Scientist: How does a binder grip a surface where greasy side chains lie among charged ones? That is the problem on archaeal elongation factor 1-beta, where the site mixes leucine, valine and isoleucine with lysine, arginine and aspartate across several strands and a terminal loop. Our binder is a nanobody.

The target reads: MATVGVIIQVVPGSPDADFDKISEECSKLIKAFAETERVDVKLEPMAFGLKAIKLLFLMEEEKGDLEPLEEQLKKVEGVQNAETIDVRRTIG

The starting design reads: QVQLQESGGGLVQAGGSLRLSCAVSGITFSGLHLYWYRQAPGKQRELVAIIDGDDRTDYADSAKGRFTISRDNTKNTVYLQMDNLKPEDTAVYYCNAGQGFDEYWGQGTQVTVSS

The predicted pose of the binder on its target:
């Protein structure tokens, strides 16, 4: 079985968003989906005072399509967009 | 400034061998996850080999049994030993390094295998 490293970028809709709360909620959904206990989070400044939330996690490649996870993340309060920006093979 | 510099490419006859090197500077080398990719003309870039921060390795099916990835932490260099080369191995070979959210690419080295 092959393991992949995944980075999802979550973009809040407002510079006034609670980035810590959004990160926490997104991490919970990712942990359930990927069946992992570890999600790394990085905040990156964007234009107009917005910050992107990047979430890095490992999952088994056979779990397949990330589209359902992206749709769950988009439903988190304060999230405007969620998009997979990197997937690469790792040795798990 | 992180730099990855590949070397060791060239022209070789089928059945021959080459050893590619990728020297890494500007970042702590031990613990990096290191990759070799290749891209032939008109094709998508494909993974060839991985060596992770714990020195575990994995290979694409096309490379298994013929190629060996290795690293030397004293020289900050990752290698790809390529044996029993075939014309279909002709490609530009790229070194790639990853750590957490960060990813770095070399400029590539041409490998050409003649029949």
């Amino acid at each position: 079985m092959a393991t992949v490293g995944v980075i999802i970028q979550v973009v809040p809709g407002s510079p006034d968003a609670d980035f810590d709360k959004i990160s926490e909620e997104c991490s919970k959904l990712i942990k359930a989906f990927a069946e992992t206990e570890r999600v790394d989070v990085k905040l990156e400044p964007m234009a107009f005072g917005l910050k992107a939330i990047k979430l890095l996690f490992l999952m088994e490649e056979e779990k397949g399509d990330l589209e359902p996870l992206e749709e769950q993340l988009k439903k988190v309060e304060g999230v405007q967009n969620a998009e997979t920006i990197d997937v690469r093979r790792t040795i798990g | 400034q992180v730099q990855l510099q590949e070397s060791g490419g060239g022209l070789v006859q089928a059945g021959g061998s080459l050893r590619l090197s990728c020297a890494v500077s500007g970042i702590t080398f031990s613990g990096l996850h290191l990759y070799w990719y290749r891209q032939a003309p008109g094709k998508q870039r494909e993974l060839v080999a991985i060596i992770d921060g714990d020195d575990r390795t994995d290979y694409a099916d096309s490379a298994k049994g013929r190629f060996t990835i290795s690293r030397d932490n004293t020289k900050n260099t990752v290698y790809l030993q390529m044996d029993n080369l075939k014309p279909e191995d002709t490609a530009v070979y790229y070194c790639n390094a990853g750590q957490g959210f960060d990813e770095y690419w070399g400029q590539g080295t041409q490998v050409t295998v003649s029949s």

Colleague: Every structure and binding verdict here comes from computation, not experiment. Residues are numbered sequentially along each chain, without an antibody scheme, and swaps are always in the nanobody.

Scientist: The first candidate has proline in place of Gly53 in CDR2 and serine in place of Glu103 in CDR3. Gly53 has no steady contact, while Glu103 forms a salt bridge with the target's Arg88 but sits near its like-charged Asp86. Is the effect enhancing, neutral or detrimental?

Colleague: Neutral, by prediction, so the start remains the working design. Pro53 makes no steady contact, and Ser103 only grazes Asp86 and Arg88. Losing an attraction and a repulsion together may roughly cancel out.

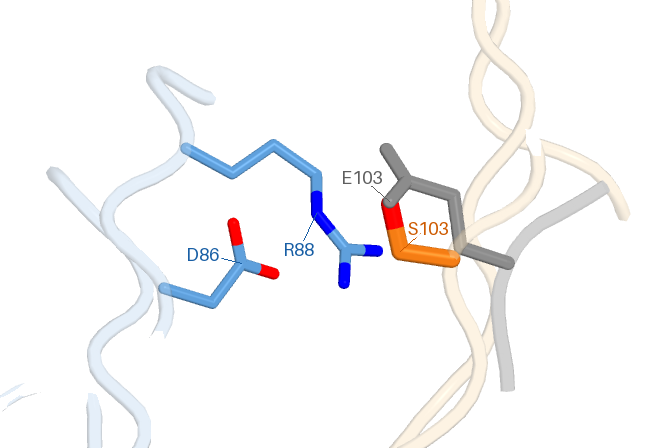
Serine in place of Glu103 near Asp86 and Arg88, with the old side chain gray, the new one orange and target residues blue. In every panel, a dashed line is a polar contact in that particular model; the text counts only contacts that most of the models share.

Scientist: Tyr35 in CDR1 rests on the target's Arg88 and hydrogen-bonds to the backbone of Arg89. Tell me whether isoleucine in place of Tyr35 affects binding.

Colleague: It seems to: predicted binding weakens sharply, and no reliable pose emerges. Isoleucine has neither the flat ring that suits arginine nor a hydroxyl to reach the backbone, which probably explains it.

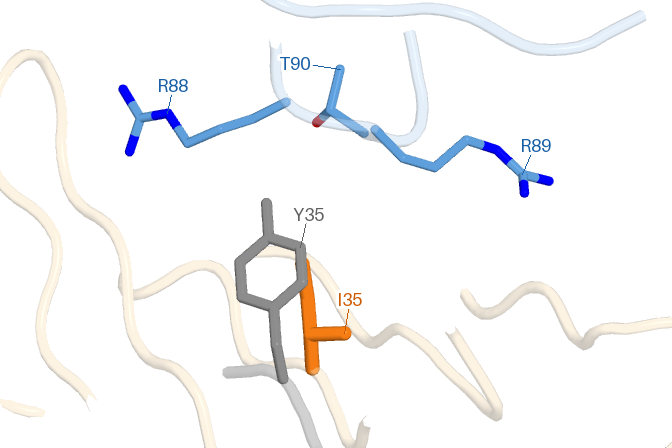
Isoleucine in place of Tyr35, with the target's Arg88, Arg89 and Thr90.

Scientist: Asp52 in CDR2 brushes the target's Ile91. Phe101 in CDR3 nestles against the target's Ile7, Asp40, Val41, Lys42, Lys54, Leu55 and Leu56. Gain, loss or no change from methionine in place of Asp52 and asparagine in place of Phe101?

Colleague: A large predicted loss, with no trustworthy pose. Small, polar asparagine seems a poor substitute for a ring covering that patch, though Met52 may share the blame.

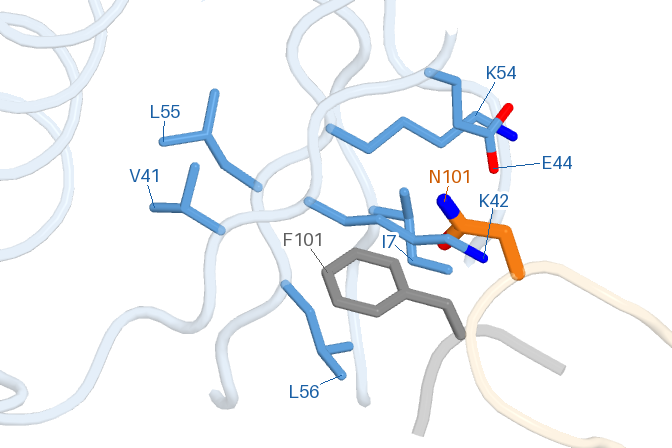
Asparagine in place of Phe101, laid onto the earlier pose near the target's Ile7, Lys42, Lys54 and Leu56.

Scientist: Asn96, at the base of CDR3, hardly reaches the target's Arg88. Does proline in place of Asn96 make a better binder?

Colleague: No, a far worse one is predicted, and its placement is uncertain. So faint a contact doesn't explain that. Proline lacks a backbone amide hydrogen and may distort the strand leading into CDR3.

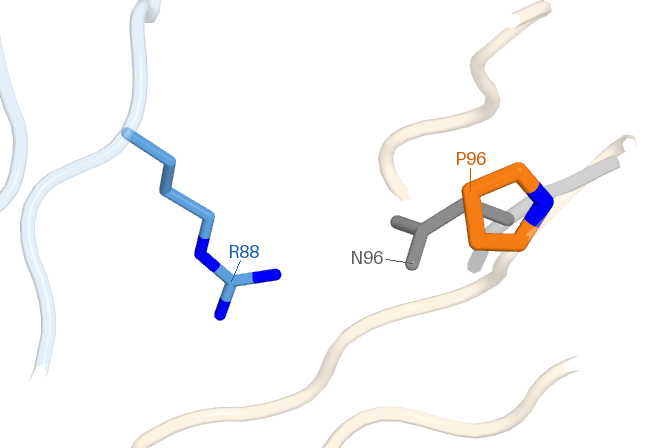
Proline in place of Asn96, laid onto the earlier pose beside the target's Arg88.

Scientist: Arg56 in CDR2 lies against the target's Ile91. Is the interaction likely to be reinforced by lysine in place of Arg56?

Colleague: No, the model has it plainly undermined. Lys56 still lies against Ile91 and keeps the charge, so the contacts offer no clear reason. Arginine's broader, flatter tip may fit better.

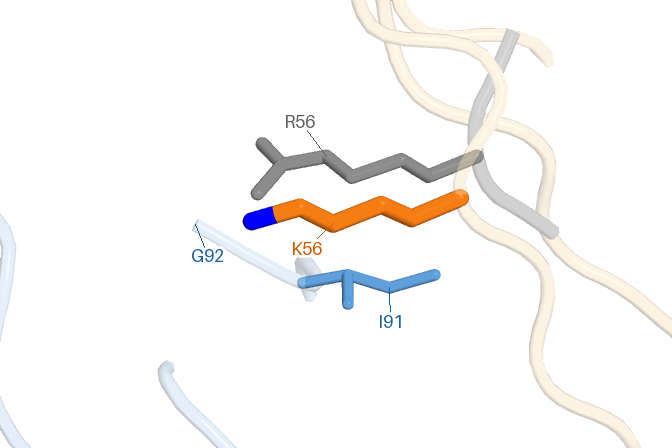
Lysine in place of Arg56, with the target's Ile91 and Gly92.

Scientist: Take methionine in place of Phe101 with asparagine in place of Asp102. The ring covers the target's Ile7 and Leu56 patch, and Asp102 skims its Lys42 and Arg88. How would you classify the effect?

Colleague: Strongly detrimental in the prediction, with no dependable pose. Methionine is greasy but flexible, and may not replace a rigid ring. Removing a negative charge near basic residues could also contribute.

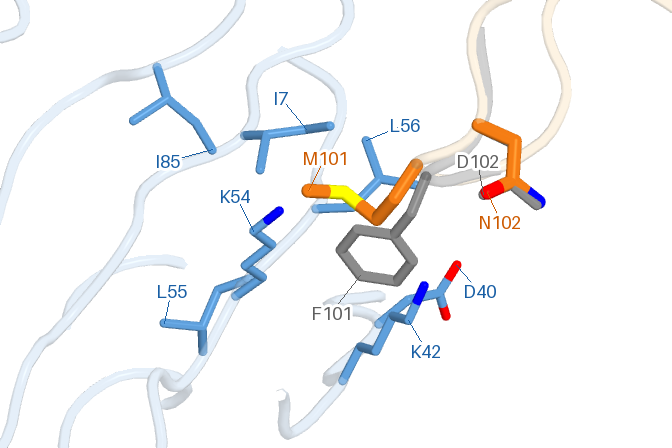
Methionine in place of Phe101 and asparagine in place of Asp102, laid onto the earlier pose near the target's Ile7, Lys42 and Leu56.

Scientist: His33 in CDR1 has no steady contact, and Glu103 sits by the target's Arg88 and Asp86. Tell me whether glutamate in place of His33, with serine in place of Glu103, affects binding.

Colleague: It seems to: predicted binding clearly improves, and this becomes the working design. Glu33 leans on the target's Thr90 and hydrogen-bonds to it, while Ser103 hydrogen-bonds to Arg88. The likely benefit is a new hold on the terminal loop, perhaps with less repulsion from Asp86, but neither swap appears alone.

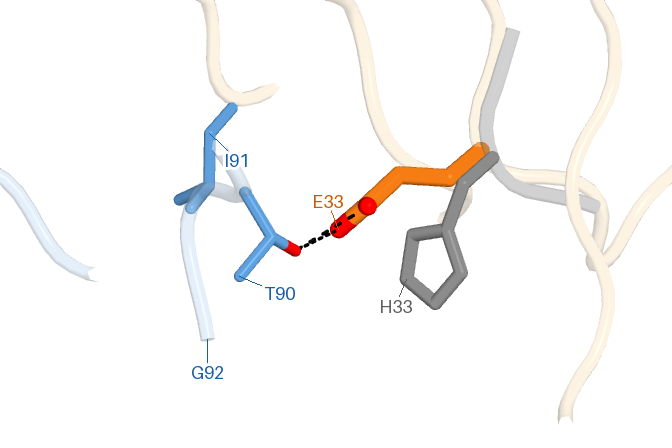
Glutamate in place of His33, with the target's Thr90, Ile91 and Gly92.

Scientist: Phe101 still spans the target's strands around Ile7 and Leu56. Gain, loss or no change from leucine in place of Phe101, by itself?

Colleague: A heavy computed loss, without a convincing pose. This isolates the position, and suggests that greasiness is not enough. A broad aromatic face can probably cover both the hydrophobic residues and the lysines' carbon stems, where leucine falls short.

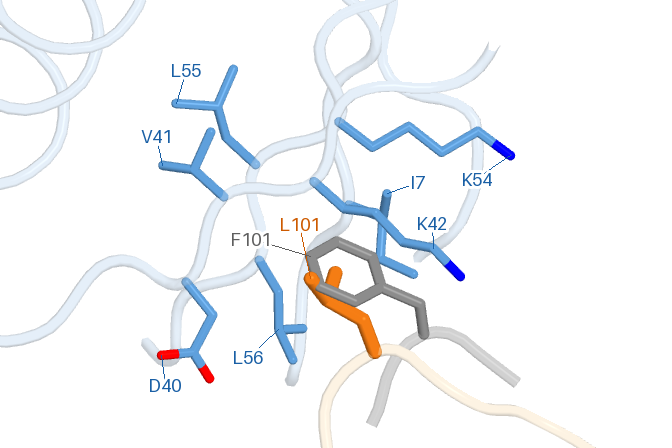
Leucine in place of Phe101, with the target's Ile7, Val41, Lys42, Lys54 and Leu56.

Scientist: Asp54 in CDR2 makes no lasting contact with the target. Does glutamate in place of Asp54 make a better binder?

Colleague: No, it's predicted to be much the same, so we don't keep it. Glu54 carries the same charge and, though longer, finds no partner either.

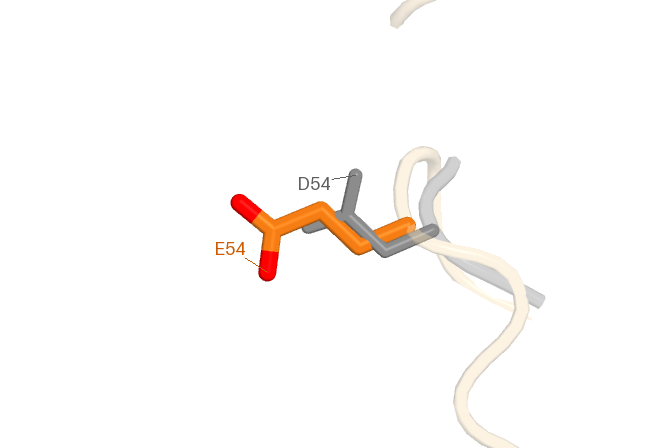
Glutamate in place of Asp54, with no target residue close enough to draw.

Scientist: In the working design, Glu33 bonds to the target's Thr90, and Asp52 now rests on its Ile91. Is the interaction likely to be reinforced by isoleucine in place of both Glu33 and Asp52?

Colleague: No, it's expected to be badly undermined, and no pose is credible. Isoleucine's side chain cannot make the bond to Thr90, and its branching may crowd the loop. Either swap could be responsible.

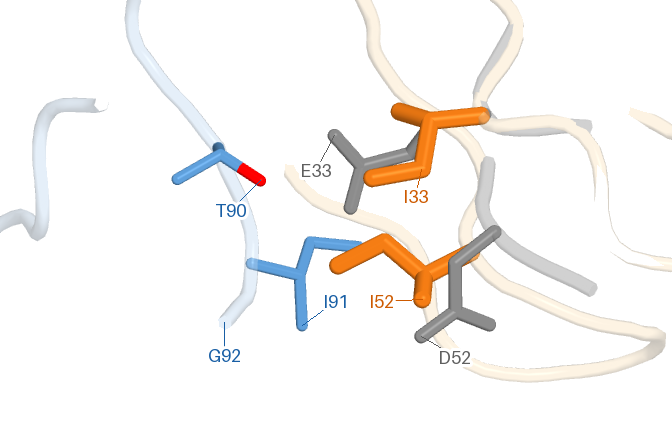
Isoleucine in place of Glu33 and Asp52, laid onto the earlier pose near the target's Thr90, Ile91 and Gly92.

Scientist: Ile50 in CDR2 sits against the target's Arg89, Thr90 and Ile91. Is tryptophan in place of Ile50 enhancing, neutral or detrimental?

Colleague: Severely detrimental in the model, which cannot place the binder with confidence. Isoleucine already meets the loop closely, so the much larger indole probably has no room.

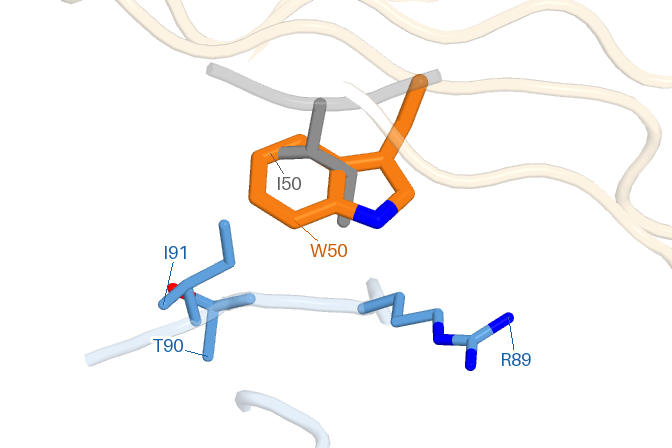
Tryptophan in place of Ile50, with the target's Arg89, Thr90 and Ile91.

Scientist: Gly98 in CDR3 only just meets the target's Arg88. Tell me whether serine in place of Gly98 affects binding.

Colleague: It seems to: modelled binding plainly improves, making this the working design. Ser98 hydrogen-bonds to Arg88. A small hydroxyl apparently gives the arginine another partner without crowding it.

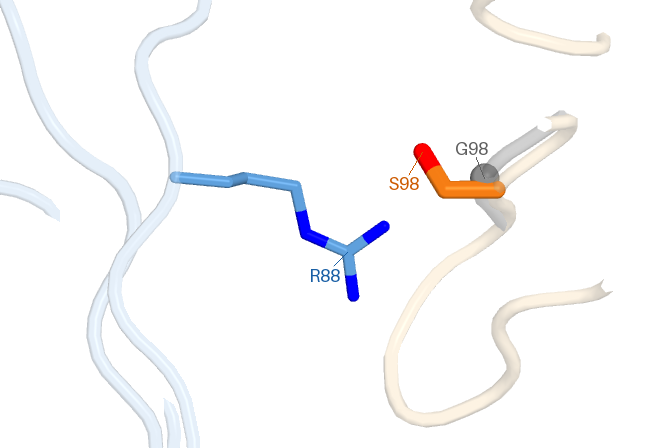
Serine in place of Gly98, beside the target's Arg88.

Scientist: Gly53 still has no stable contact with the target. Gain, loss or no change from proline in place of Gly53 alone?

Colleague: No real change is predicted, so glycine stays. Pro53 doesn't engage the target. The binder's Arg56 gains a hydrogen bond to the target's Gly92 backbone, and its Asp58 settles on Ile91, without evident benefit.

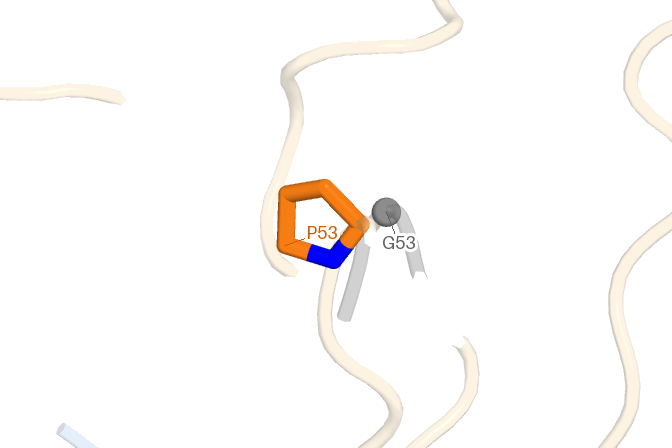
Proline in place of Gly53, with no target residue near enough to show.

Scientist: Now combine proline in place of Gly53 with glutamate in place of Asp54, where neither original residue holds the target. Does that make a better binder?

Colleague: No, its computed binding is about the same, and we carry neither forward. Both new residues stay clear of the target, though the binder's Asp58 again meets Ile91. This turn seems to lie outside the interface.

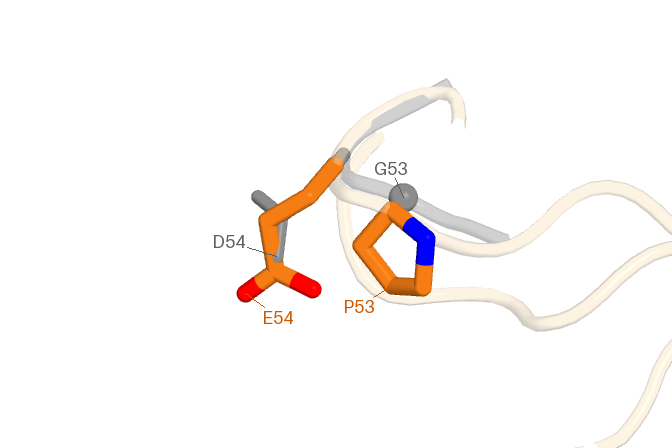
Proline in place of Gly53 and glutamate in place of Asp54, with no target residue within drawing range.

Scientist: Their neighbor Asp55 also lacks a steady contact. Is the interaction likely to be reinforced by glycine in place of Asp55?

Colleague: No, the prediction leaves it much as is, and Asp55 stays. Gly55 makes no steady contact either, so the lost charge presumably mattered little to the target.

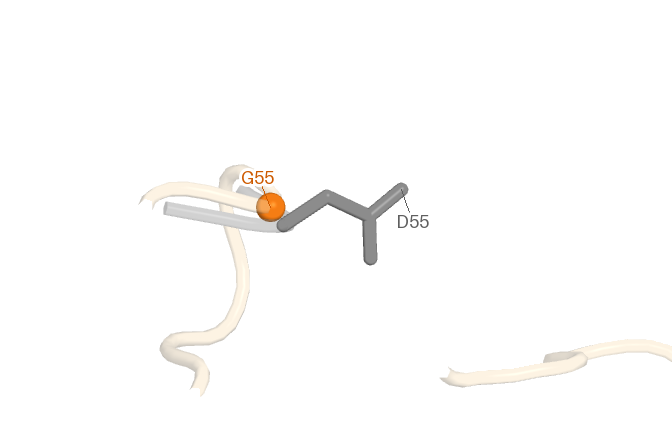
Glycine in place of Asp55, with no target residue close enough to draw.

Scientist: With Ser98 present, Asp54 still has no partner on the target. How would you classify glutamate in place of Asp54 here?

Colleague: Neutral in the model, leaving the working design unchanged. Glu54 again seems too distant from the target to matter.

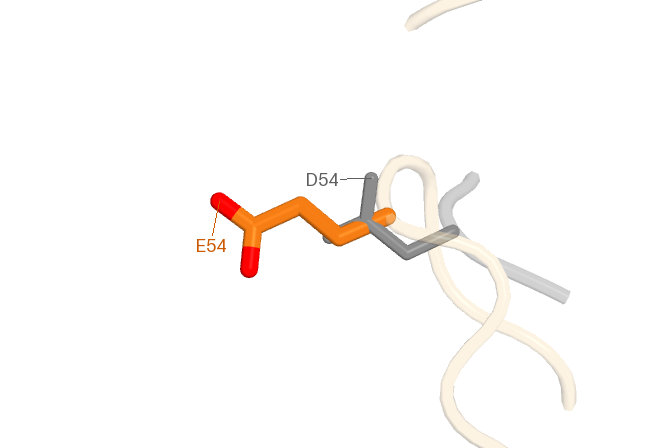
Glutamate in place of Asp54, with no target residue near enough to show.

Scientist: Glu33 now bonds to both the target's Thr90 and its Ile91 backbone, while Phe101 covers the strand patch. Tell me whether isoleucine in place of Glu33, with valine in place of Phe101, affects binding.

Colleague: It seems to: predicted binding weakens greatly. Ile33 scarcely reaches Thr90. Val101 keeps Ile7, Lys42, Lys54 and Leu56 but loses Asp40, Val41 and Leu55. The binder's Tyr35 also loses its bond to the Arg89 backbone, and its Asp102 comes near the target's like-charged Glu44. Both ends of the interface appear to loosen, so I can't apportion blame.

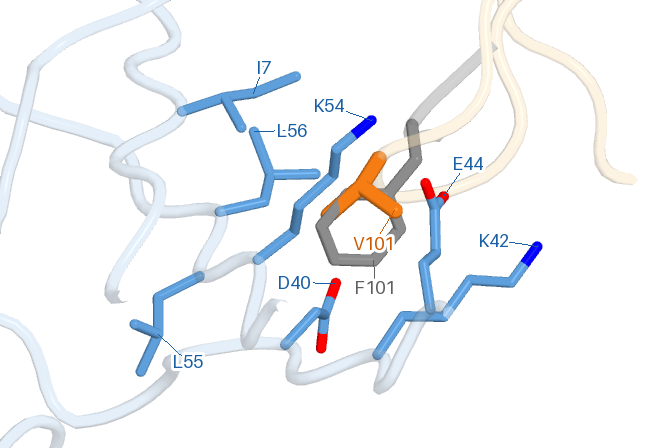
Valine in place of Phe101, with the target's Ile7, Lys42, Lys54 and Leu56.

Scientist: Consider lysine in place of Phe101 and serine in place of Asp102. The ring lies among the target's strand residues, and the aspartate grazes its Lys42 and Arg88. Gain, loss or no change?

Colleague: A large predicted loss, with no settled pose. Lysine removes the ring and would bring positive charge toward the target's Lys42 and Lys54, while serine removes a countercharge. Both could hurt.

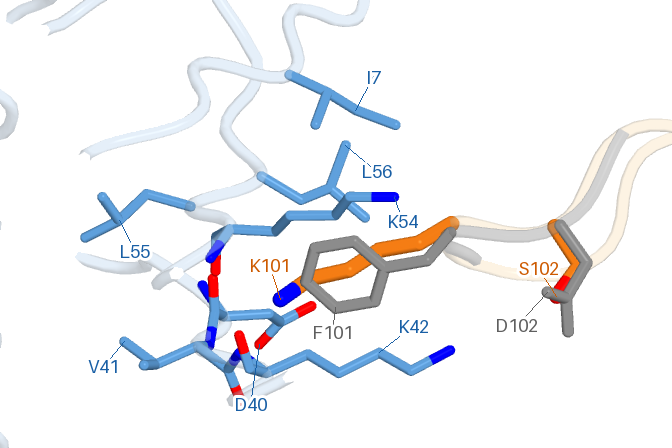
Lysine in place of Phe101 and serine in place of Asp102, laid onto the earlier pose near the target's Lys42, Lys54 and Leu56.

Scientist: Glu33 holds the target's Thr90 and the backbone of Ile91. Does proline in place of Glu33 make a better binder?

Colleague: No, a plainly worse one is predicted. Pro33 has no steady contact. The binder's Arg56 picks up the Ile91 backbone, Asp58 meets Ile91, and Ser98 leans on Arg88, but these apparently don't compensate. That supports a real role for glutamate's hydrogen bonds.

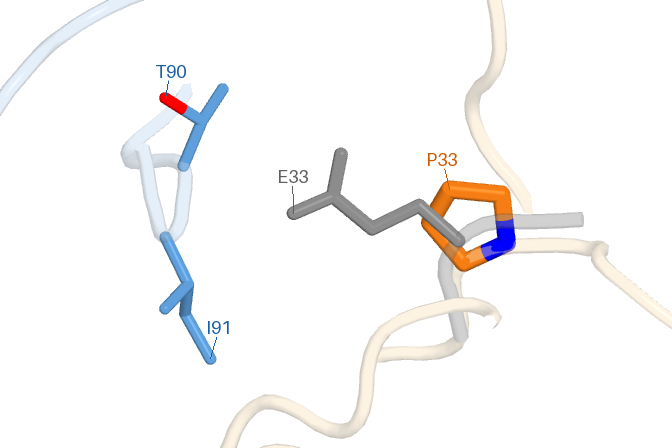
Proline in place of Glu33, with the target's Thr90 and Ile91.

Scientist: Which design comes out best overall?

Colleague: The one with glutamate in place of His33, serine in place of Gly98 and serine in place of Glu103. Its predicted binding is far better than the start's, though the modelled interface is only moderately certain.

Its sequence is: QVQLQESGGGLVQAGGSLRLSCAVSGITFSGLELYWYRQAPGKQRELVAIIDGDDRTDYADSAKGRFTISRDNTKNTVYLQMDNLKPEDTAVYYCNASQGFDSYWGQGTQVTVSS

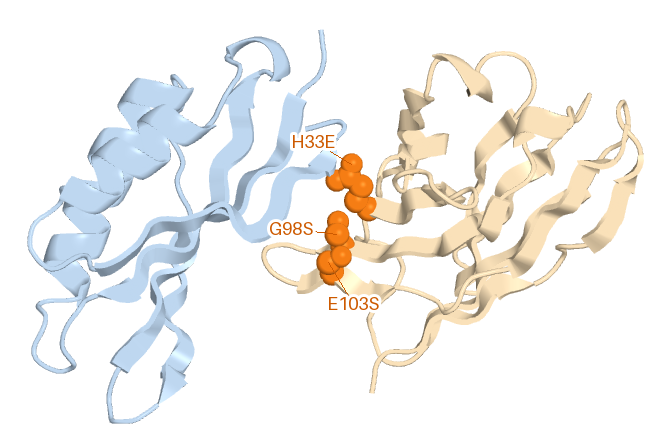
The final complex, with the target pale blue, the binder pale orange and the side chains that differ from the start as orange spheres.

Scientist: So what does this target want from a binder?

Colleague: The predictions favor a broad aromatic ring, Phe101, on the target's patch around Ile7, Leu56 and the lysines. Along the target's Arg88 and Arg89, they favor Tyr35 for packing and a backbone hydrogen bond, with the small hydroxyls of Ser98 and Ser103 meeting Arg88. The binder's Leu47 and Asp58 give Arg89 packing and a salt bridge, though neither is varied. The target's Thr90 and Ile91 suit a hydrogen-bond acceptor with reach, Glu33, alongside compact Ile50, Asp52 and arginine rather than lysine at 56.

They argue against giving up the rings at the binder's 35 and 101, adding bulk at 50, losing the polar tip at 33, or putting proline at 96. The swaps tried at 53 to 55 are tolerated, but offer no predicted gain.